# Design review: a nanobody against an acyl-CoA thioester hydrolase

The target was an acyl-CoA thioester hydrolase from Sphingomonadales, or possibly one domain of it. Its site comprised a helical face bearing acidic and small nonpolar side chains, adjoining strands, and a loop.

Target sequence: MHHHEVSIAPGDIDHMGHVNNAVYLNWVQDAVVAYWEKVAPAEAVAGHLWVALKHEITYRRPAFLDDTVVATVIAEQVEGARAMFTTLIQRGEDVLVEVKSSWCALDTDTRRPVRVAKDLVRRFLG

Starting nanobody (VHH): EVQLLESGGGEVQPGGSLRLSCAASGFTISDYDMSWYRQAPGKQREWVSVIIRNGAIAYAESVKGRFTISRDNAKNTLYLQMSSLRAEDTAVYYCAKAPGFIFLGGGLPEIYWGQGTLVTVKP

Here is the predicted structure of the unmutated complex.
Amino acid sequence: MHHHEVSIAPGDIDHMGHVNNAVYLNWVQDAVVAYWEKVAPAEAVAGHLWVALKHEITYRRPAFLDDTVVATVIAEQVEGARAMFTTLIQRGEDVLVEVKSSWCALDTDTRRPVRVAKDLVRRFLG
Amino acid sequence: EVQLLESGGGEVQPGGSLRLSCAASGFTISDYDMSWYRQAPGKQREWVSVIIRNGAIAYAESVKGRFTISRDNAKNTLYLQMSSLRAEDTAVYYCAKAPGFIFLGGGLPEIYWGQGTLVTVKP
């Protein structure tokens, strides 16, 4: 589990006065990458690229410029070259947006799918 | 516009030292994973070292203990200090900026490369 602080910028706010729905996707991707970089050795980070295959986004409540928002990243499954994450965009205990994502690991040099090693899987799943 | 300009290559005797520099412009190097690669004549390009955004460092086994990667964020410059150089280290050395995330269907992720700087270790 990873808690990623989000910085809300004035440019993130649409003309309706709340965070643009597309901005949440950027926060999810930043949070997932930050989690990977935190748990993986630097060599593994250099050796892998992560491609998002699918995001399923549920918008429950809007976020506003003055909110303190955290992206909570939960690794659900990491098997083969694929990983599934749930990211909760939260204001305190209030879940504003829930995102379910699937990702594929590619080898940095060959750009082909690469199996995530068991020791790396354990770092995500515990 | 992203630009990476390597310098510091040259000819050196075995056991010698060189310091490579990579001046970056168009982006802030501390926001990205930055790497050195090398390509010997007739060989495929191979990874040498990385410094990731959070400062963690890794090296290829063939250079571990002899090469040191570093960055100077104020100068937006990546370095590779090479020591105990061997003939097998002869190569064109490239600075590289890791690609960002892409969505499926957005094309292949691209590493941005510099033009390279030649290191020649004489017998």

Residues were numbered sequentially along each chain, not by an antibody scheme. All structures and changes in binding were computed predictions, and none was confirmed by measurement.

## The helical face and its surroundings

The first mutant combined D33W and F101S. Binder Asp33 had sat near the like-charged target Glu37, and Phe101 against target Val33, Trp50 and Trp103. What the pair did, basically, was reduce predicted binding. No reliable pose emerged, but serine may have left that hydrophobic patch uncovered. The starting design remained the running best.

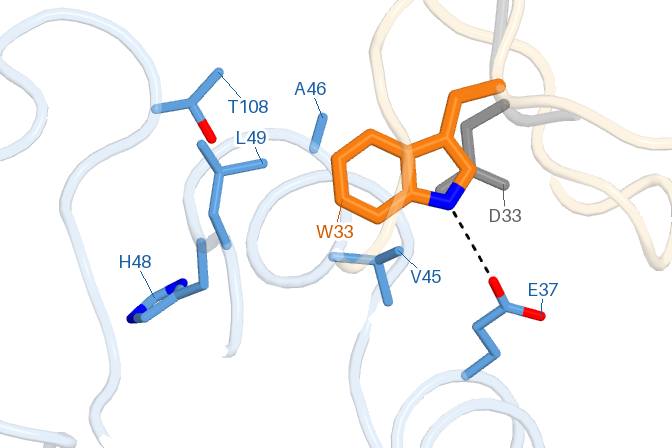
D33W is shown near target Glu37, Val45 and Ala46, with the old side chain gray, the new one orange and target residues blue. Throughout, dashed lines are the polar contacts of just the one model drawn; a bond that most other predictions lack is treated as absent in the text.

Next came D33N, I52W, N54H and I111W. Binder Ile52 had rested on target Ala42 and Val45, Asp33 and Asn54 lay near target Glu37, and Ile111 grazed target Thr108 and Arg111. In this model, the replacements appeared to leave the binder far worse at binding. Its placement was uncertain, though the tryptophans may have been too bulky.

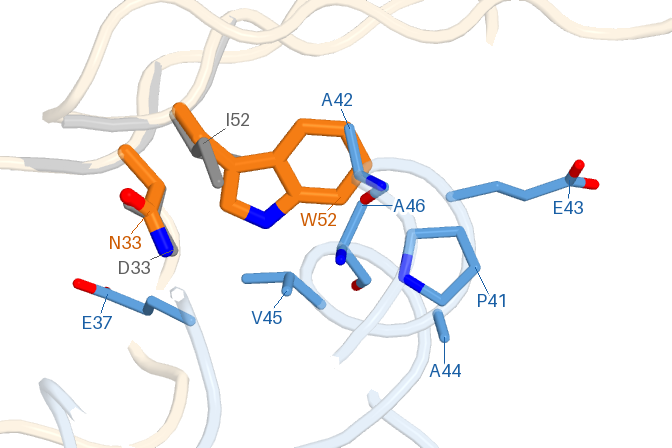
I52W and D33N are overlaid on the earlier pose, beside target Glu37, Ala42 and Val45.

V50L, A56I and A58N altered binder residues gathered around target Ala42, while F103V removed a ring lying against target Leu25, Gln29, Ala52 and His55. With these engineered in, the target was expected to find the binder a far looser partner. No dependable pose was available to distinguish crowding at the helix from loss of the ring.

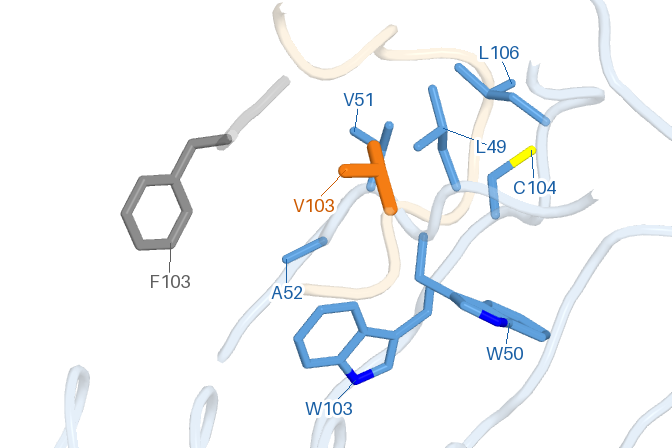
F103V is overlaid on the earlier pose, with target Trp50, Val51 and Ala52.

## CDR3 along the strands and loop

P99W and I111Y replaced binder Pro99, which had leaned on target Leu49, and Ile111, at the fringe of the target loop. The binder bearing them was predicted to engage far less tightly than the running best. It could not be placed with confidence; added bulk or lost proline rigidity may have disturbed CDR3.

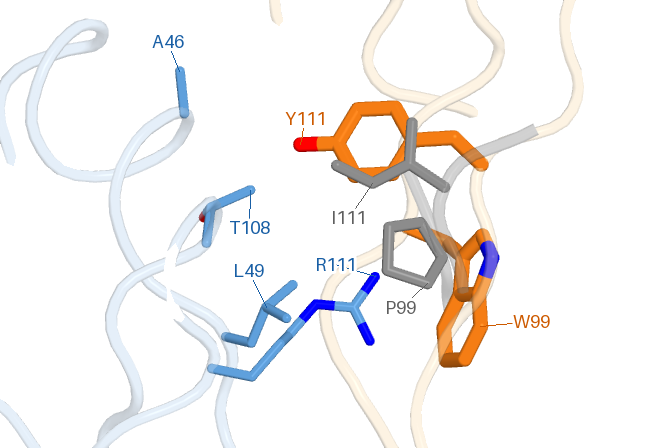
P99W and I111Y appear with target Leu49, Thr108 and Arg111.

Another mutant carried R53H, I102W and L104M. Binder Arg53 had formed a salt bridge with target Glu37, while Ile102 and Leu104 hydrogen-bonded to target Ala52, backbone to backbone. The predicted effect was a sharp reduction in binding. The geometry was unresolved, but a mostly uncharged histidine would probably have sustained the salt bridge poorly.

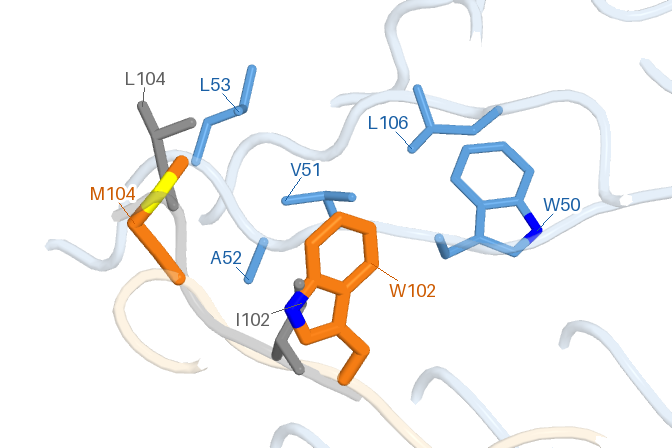
L104M and I102W appear with target Val51, Ala52 and Leu53.

V50M, R53M and P109Q changed that same arginine, binder Val50 against target Ala42 and Ala46, and Pro109 against target Leu49 and Leu106. In the model, they left the binder much worse at binding, with no settled pose. Losing the positive charge was one plausible cause.

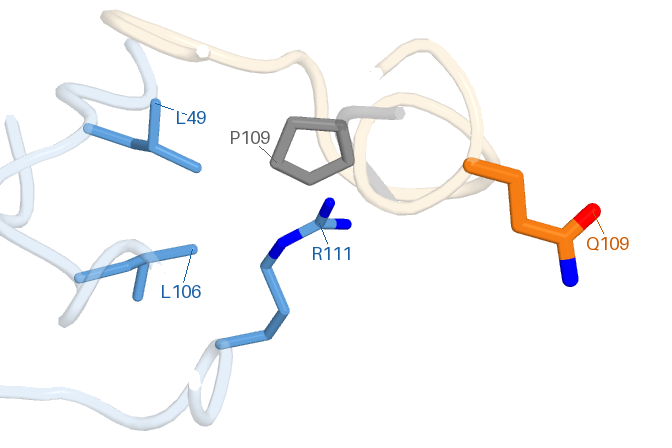
P109Q is overlaid on the earlier pose, beside target Leu49, Leu106 and Arg111.

I57V was paired with P109F. Binder Ile57 had only brushed target Ala42, whereas Pro109 supplemented its leucine contacts with a backbone hydrogen bond to target Arg111. The target was predicted to find this mutant a looser partner. No clear pose explained why, although the proline had more contact to lose.

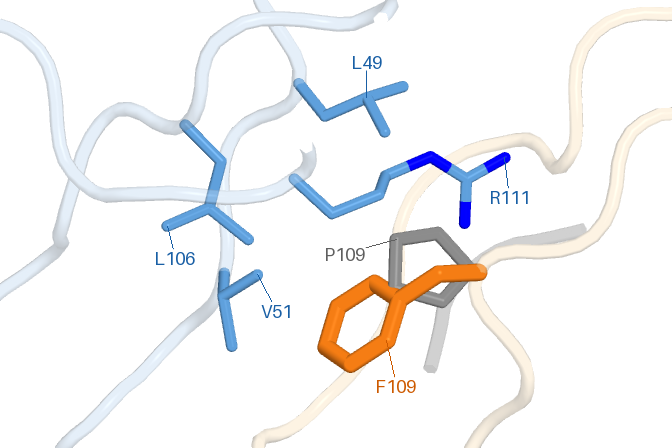
P109F appears with target Leu49, Val51, Leu106 and Arg111.

V50T and P109D put polar groups where binder Val50 had met the target's alanines and Pro109 its leucines. This binder was computed to engage far less tightly than the running best, still the starting design. Its pose was unreliable, but stripping water from polar groups against nonpolar surfaces may have been costly.

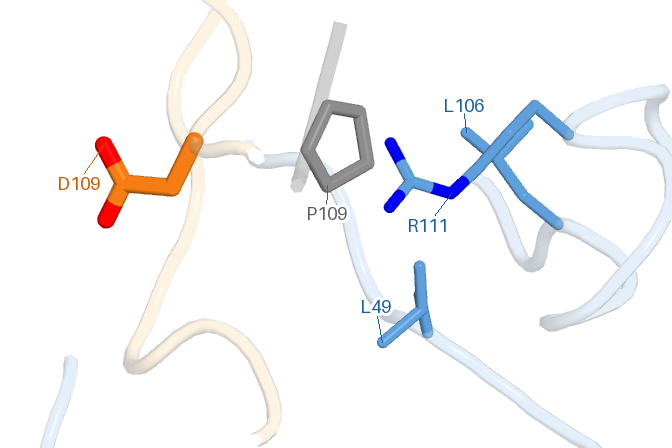
P109D appears with target Leu49, Leu106 and Arg111.

## The hydrophobic patches

A56I, A58V, F101D and L108Y came together. The two binder alanines had been near target Ala42, Phe101 covered the target's tryptophan patch, and Leu108 had no consistent partner. What the set did was greatly reduce predicted binding. No trustworthy pose resulted, and aspartate seemed a poor substitute for a ring on that patch.

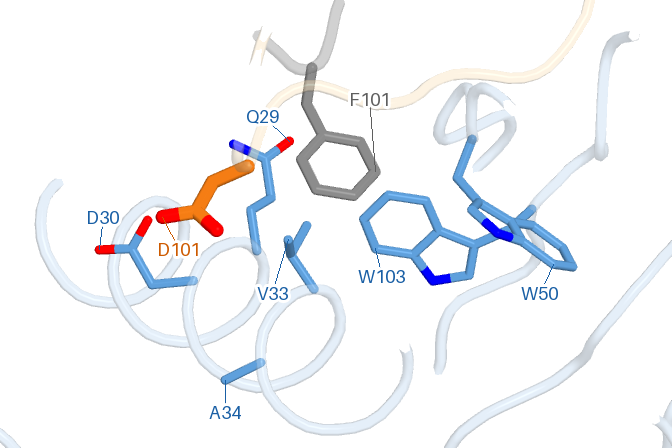
F101D is overlaid on the earlier pose, with target Asp30, Val33, Trp50 and Trp103.

I52Y and L104F introduced rings at binder Ile52, which had touched target Ala42 and Val45, and Leu104, which had touched target Leu53. In this model, the binder appeared far worse at binding and found no convincing placement. Either ring may have outgrown the available space.

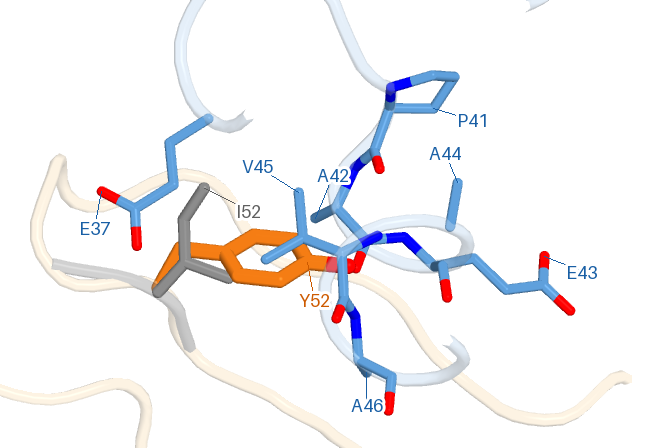
I52Y is overlaid on the earlier pose, near target Glu37, Ala42 and Val45.

F101Y and L104P changed binder Phe101, on the tryptophan patch, and Leu104, whose backbone had bonded to target Ala52. The target was expected to find this an essentially unchanged partner, and it was not kept. Tyr101 met target Gln29 and Val33, while binder Phe103 lost target His55. Pro104, lacking an amide hydrogen, gave up the backbone bond but lay against target Ala52 and Leu53, which perhaps compensated.

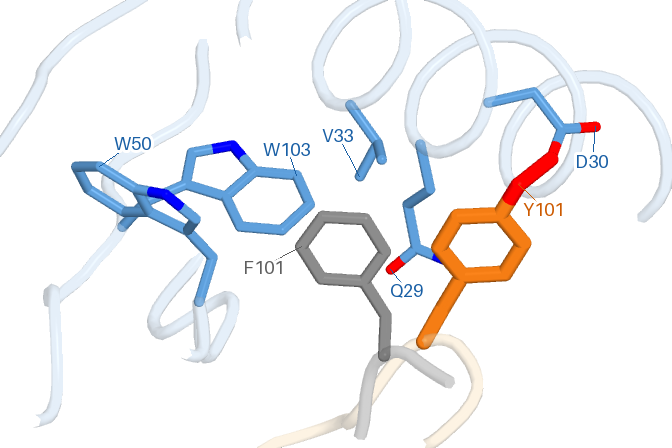
F101Y appears with target Gln29, Val33, Trp50 and Trp103.

D33M, L104D, P109W and I111H spanned the site, from binder Asp33 near target Glu37, through Leu104 on the strand, to Pro109 and Ile111 by target Arg111. This binder was predicted to engage about as tightly as the running best, and was set aside. Met33 reached target Val45 and Ala46, His111 hydrogen-bonded to target Arg111, and binder Arg53 gained a salt bridge with target Asp30. These gains may have offset the losses, since Asp104 had no stable contact, Trp109 only skimmed the loop, and packing elsewhere thinned.

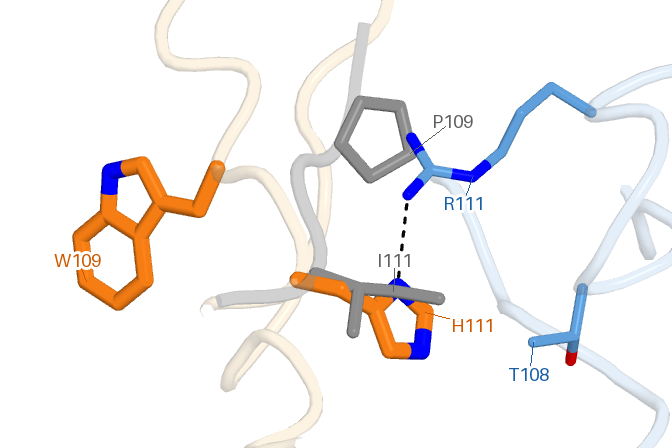
P109W and I111H appear with target Thr108 and Arg111, the old binder overlaid on the new pose.

## The strand edge

G100Q and I102A replaced binder Gly100, which had lacked a lasting contact, and Ile102, bonded through its backbone to target Ala52. What they did, basically, was boost predicted binding, and both were carried forward. Ala102 kept the bond, suggesting that it needed no large side chain. However, Gln100 only grazed target Val33 and some packing was lost elsewhere, so the contacts did not explain the gain.

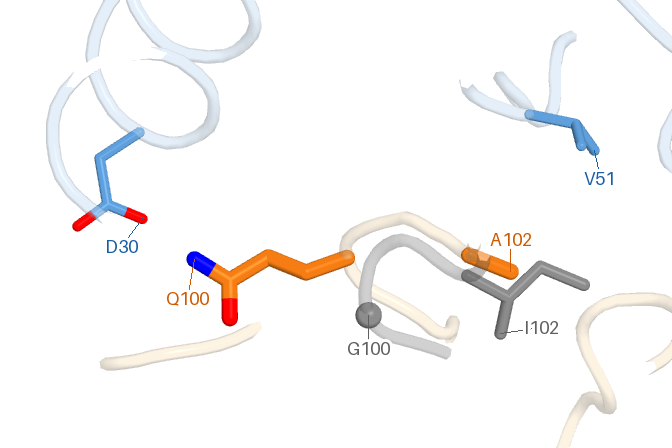
I102A and G100Q appear with target Asp30 and Val51.

I57T, A98V, F103S and L104P followed. Binder Ile57 had brushed target Ala42, and Ala98 had no regular partner. Phe103 had touched target Gln29 and His55, and Leu104 lay along target Val51 to Leu53. In this model, the set appeared to leave the binder better at binding, making it the running best. Val98 reached target Ala46, Pro104 lined the strand, and Thr57 and Ser103 made only light contact. Binder Gln100 gained a backbone bond with target Trp50, and Leu108 met target Leu106. CDR3 may have seated better, though no single replacement could be credited.

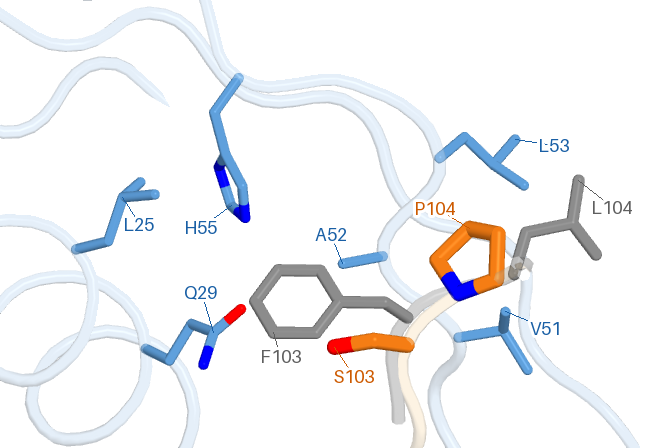
L104P and F103S appear with target Gln29, Ala52, Leu53 and His55.

## Where helix and strand meet

The next mutant bore D33L, V50R, F101Y and L108T. Binder Asp33 had faced target Glu37, Val50 the helical alanines, Phe101 the tryptophan patch, and Leu108 target Leu106 and Arg111. The target was predicted to find it a far looser partner. No credible pose emerged, but a long, charged arginine probably suited the alanine surface poorly.

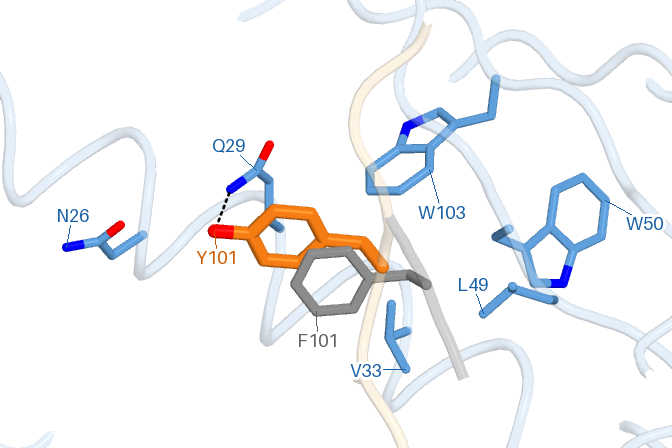
F101Y appears with target Asn26, Gln29, Val33, Trp50 and Trp103.

D33T, F101Y and G106S again changed binder Asp33 beside target Glu37 and Phe101 on the patch, plus Gly106, which had no persistent contact. The binder bearing them was predicted to engage more tightly than the running best, and succeeded it. Thr33 rested on target Ala46, Tyr101 kept the ring's contacts, and Ser106 stayed free, while binder Ser103 gained a hydrogen bond to target Gln29. Relief of charge repulsion was a plausible contributor, but was not isolated.

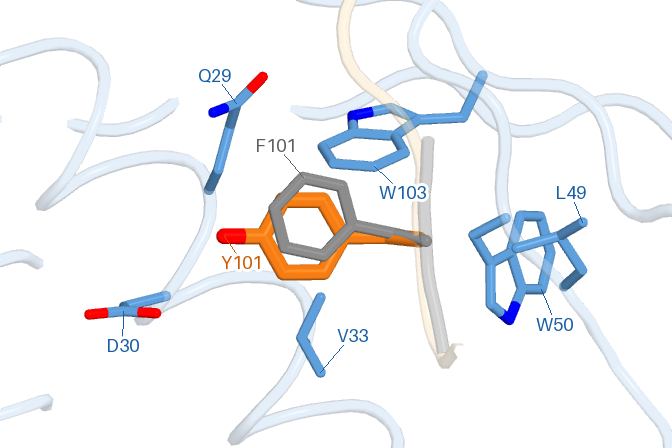
F101Y appears with target Gln29, Asp30, Val33, Trp50 and Trp103.

N54I, A102L and P104A were then combined. Binder Asn54 had skimmed target Glu37, Ala102 had backbone bonds with target Trp50 and Ala52, and Pro104 lay on target Ala52, Leu53 and His55. Their predicted effect was to reduce binding. Leu102 kept its bonds and reached target Leu49 and Val51, and Ala104 bonded to the target backbone. Yet binder Ile52 and Arg53 lost packing against target Glu37, as did Leu108 against target Leu106, suggesting that local gains cost fit elsewhere.

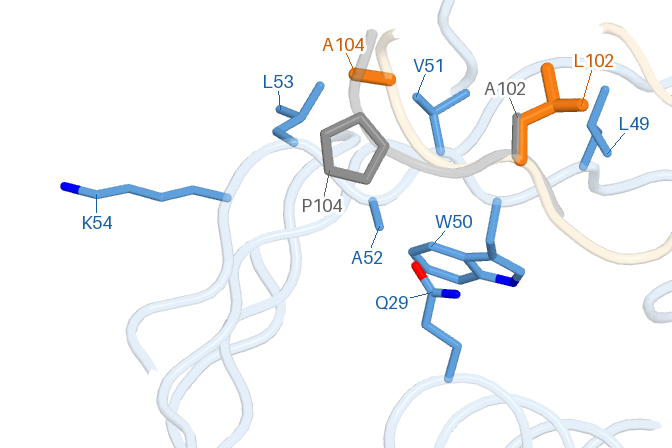
A102L and P104A appear along target Leu49 to Lys54.

R53I, Y101T and A102W replaced binder Arg53, by now salt-bridged to target Asp30 and Glu37, Tyr101 on the patch, and Ala102 at the strand edge. In the model, they left the binder far worse at binding, without a dependable pose. The lost charge, lost ring and added bulk could each have contributed.

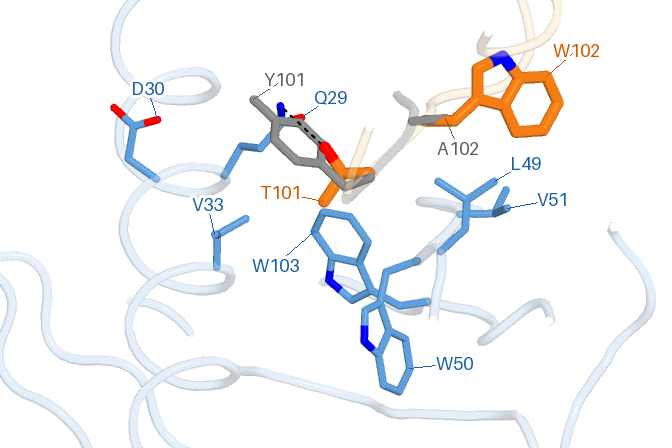
Y101T and A102W appear with target Val33, Trp50, Val51 and Trp103.

## The whole interface

The overall best design carried D33T, I57T, A98V, G100Q, F101Y, I102A, F103S, L104P and G106S. It was predicted to bind far better than the starting nanobody, with moderate confidence in its interface.

Final sequence: EVQLLESGGGEVQPGGSLRLSCAASGFTISDYTMSWYRQAPGKQREWVSVIIRNGATAYAESVKGRFTISRDNAKNTLYLQMSSLRAEDTAVYYCAKVPQYASPGSGLPEIYWGQGTLVTVKP

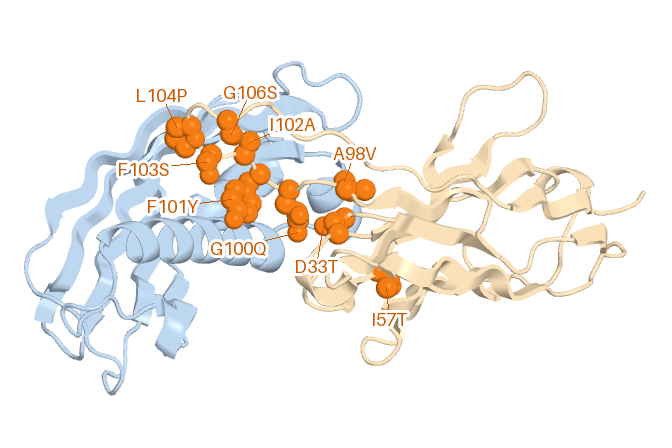
The final complex shows the target in pale blue, the binder in pale orange, and side chains that differ from the start as orange spheres.

Because replacements always came in groups, preferences at single positions remained inferences. The predictions favored a CDR3 paired with the target's strand edge, with binder Gln100 and a small Ala102 supplying backbone bonds, Ser103 bonding to target Gln29, and Pro104 lying alongside. They favored an aromatic ring at binder position 101, over target Val33, Trp50 and Trp103. Binder Pro99, Leu108 and Pro109 covered the target's leucines, while Glu110 paired with target Arg111.

On the helical face, the predictions favored binder Arg53 against target Asp30 and Glu37, an uncharged residue at binder position 33, and the modest aliphatic side chains of Val50, Ile52 and Ala58 around target Ala42. They disfavored combinations that removed binder Arg53 or the ring at 101, replaced Val50, or put large aromatics at binder positions 52 or 102.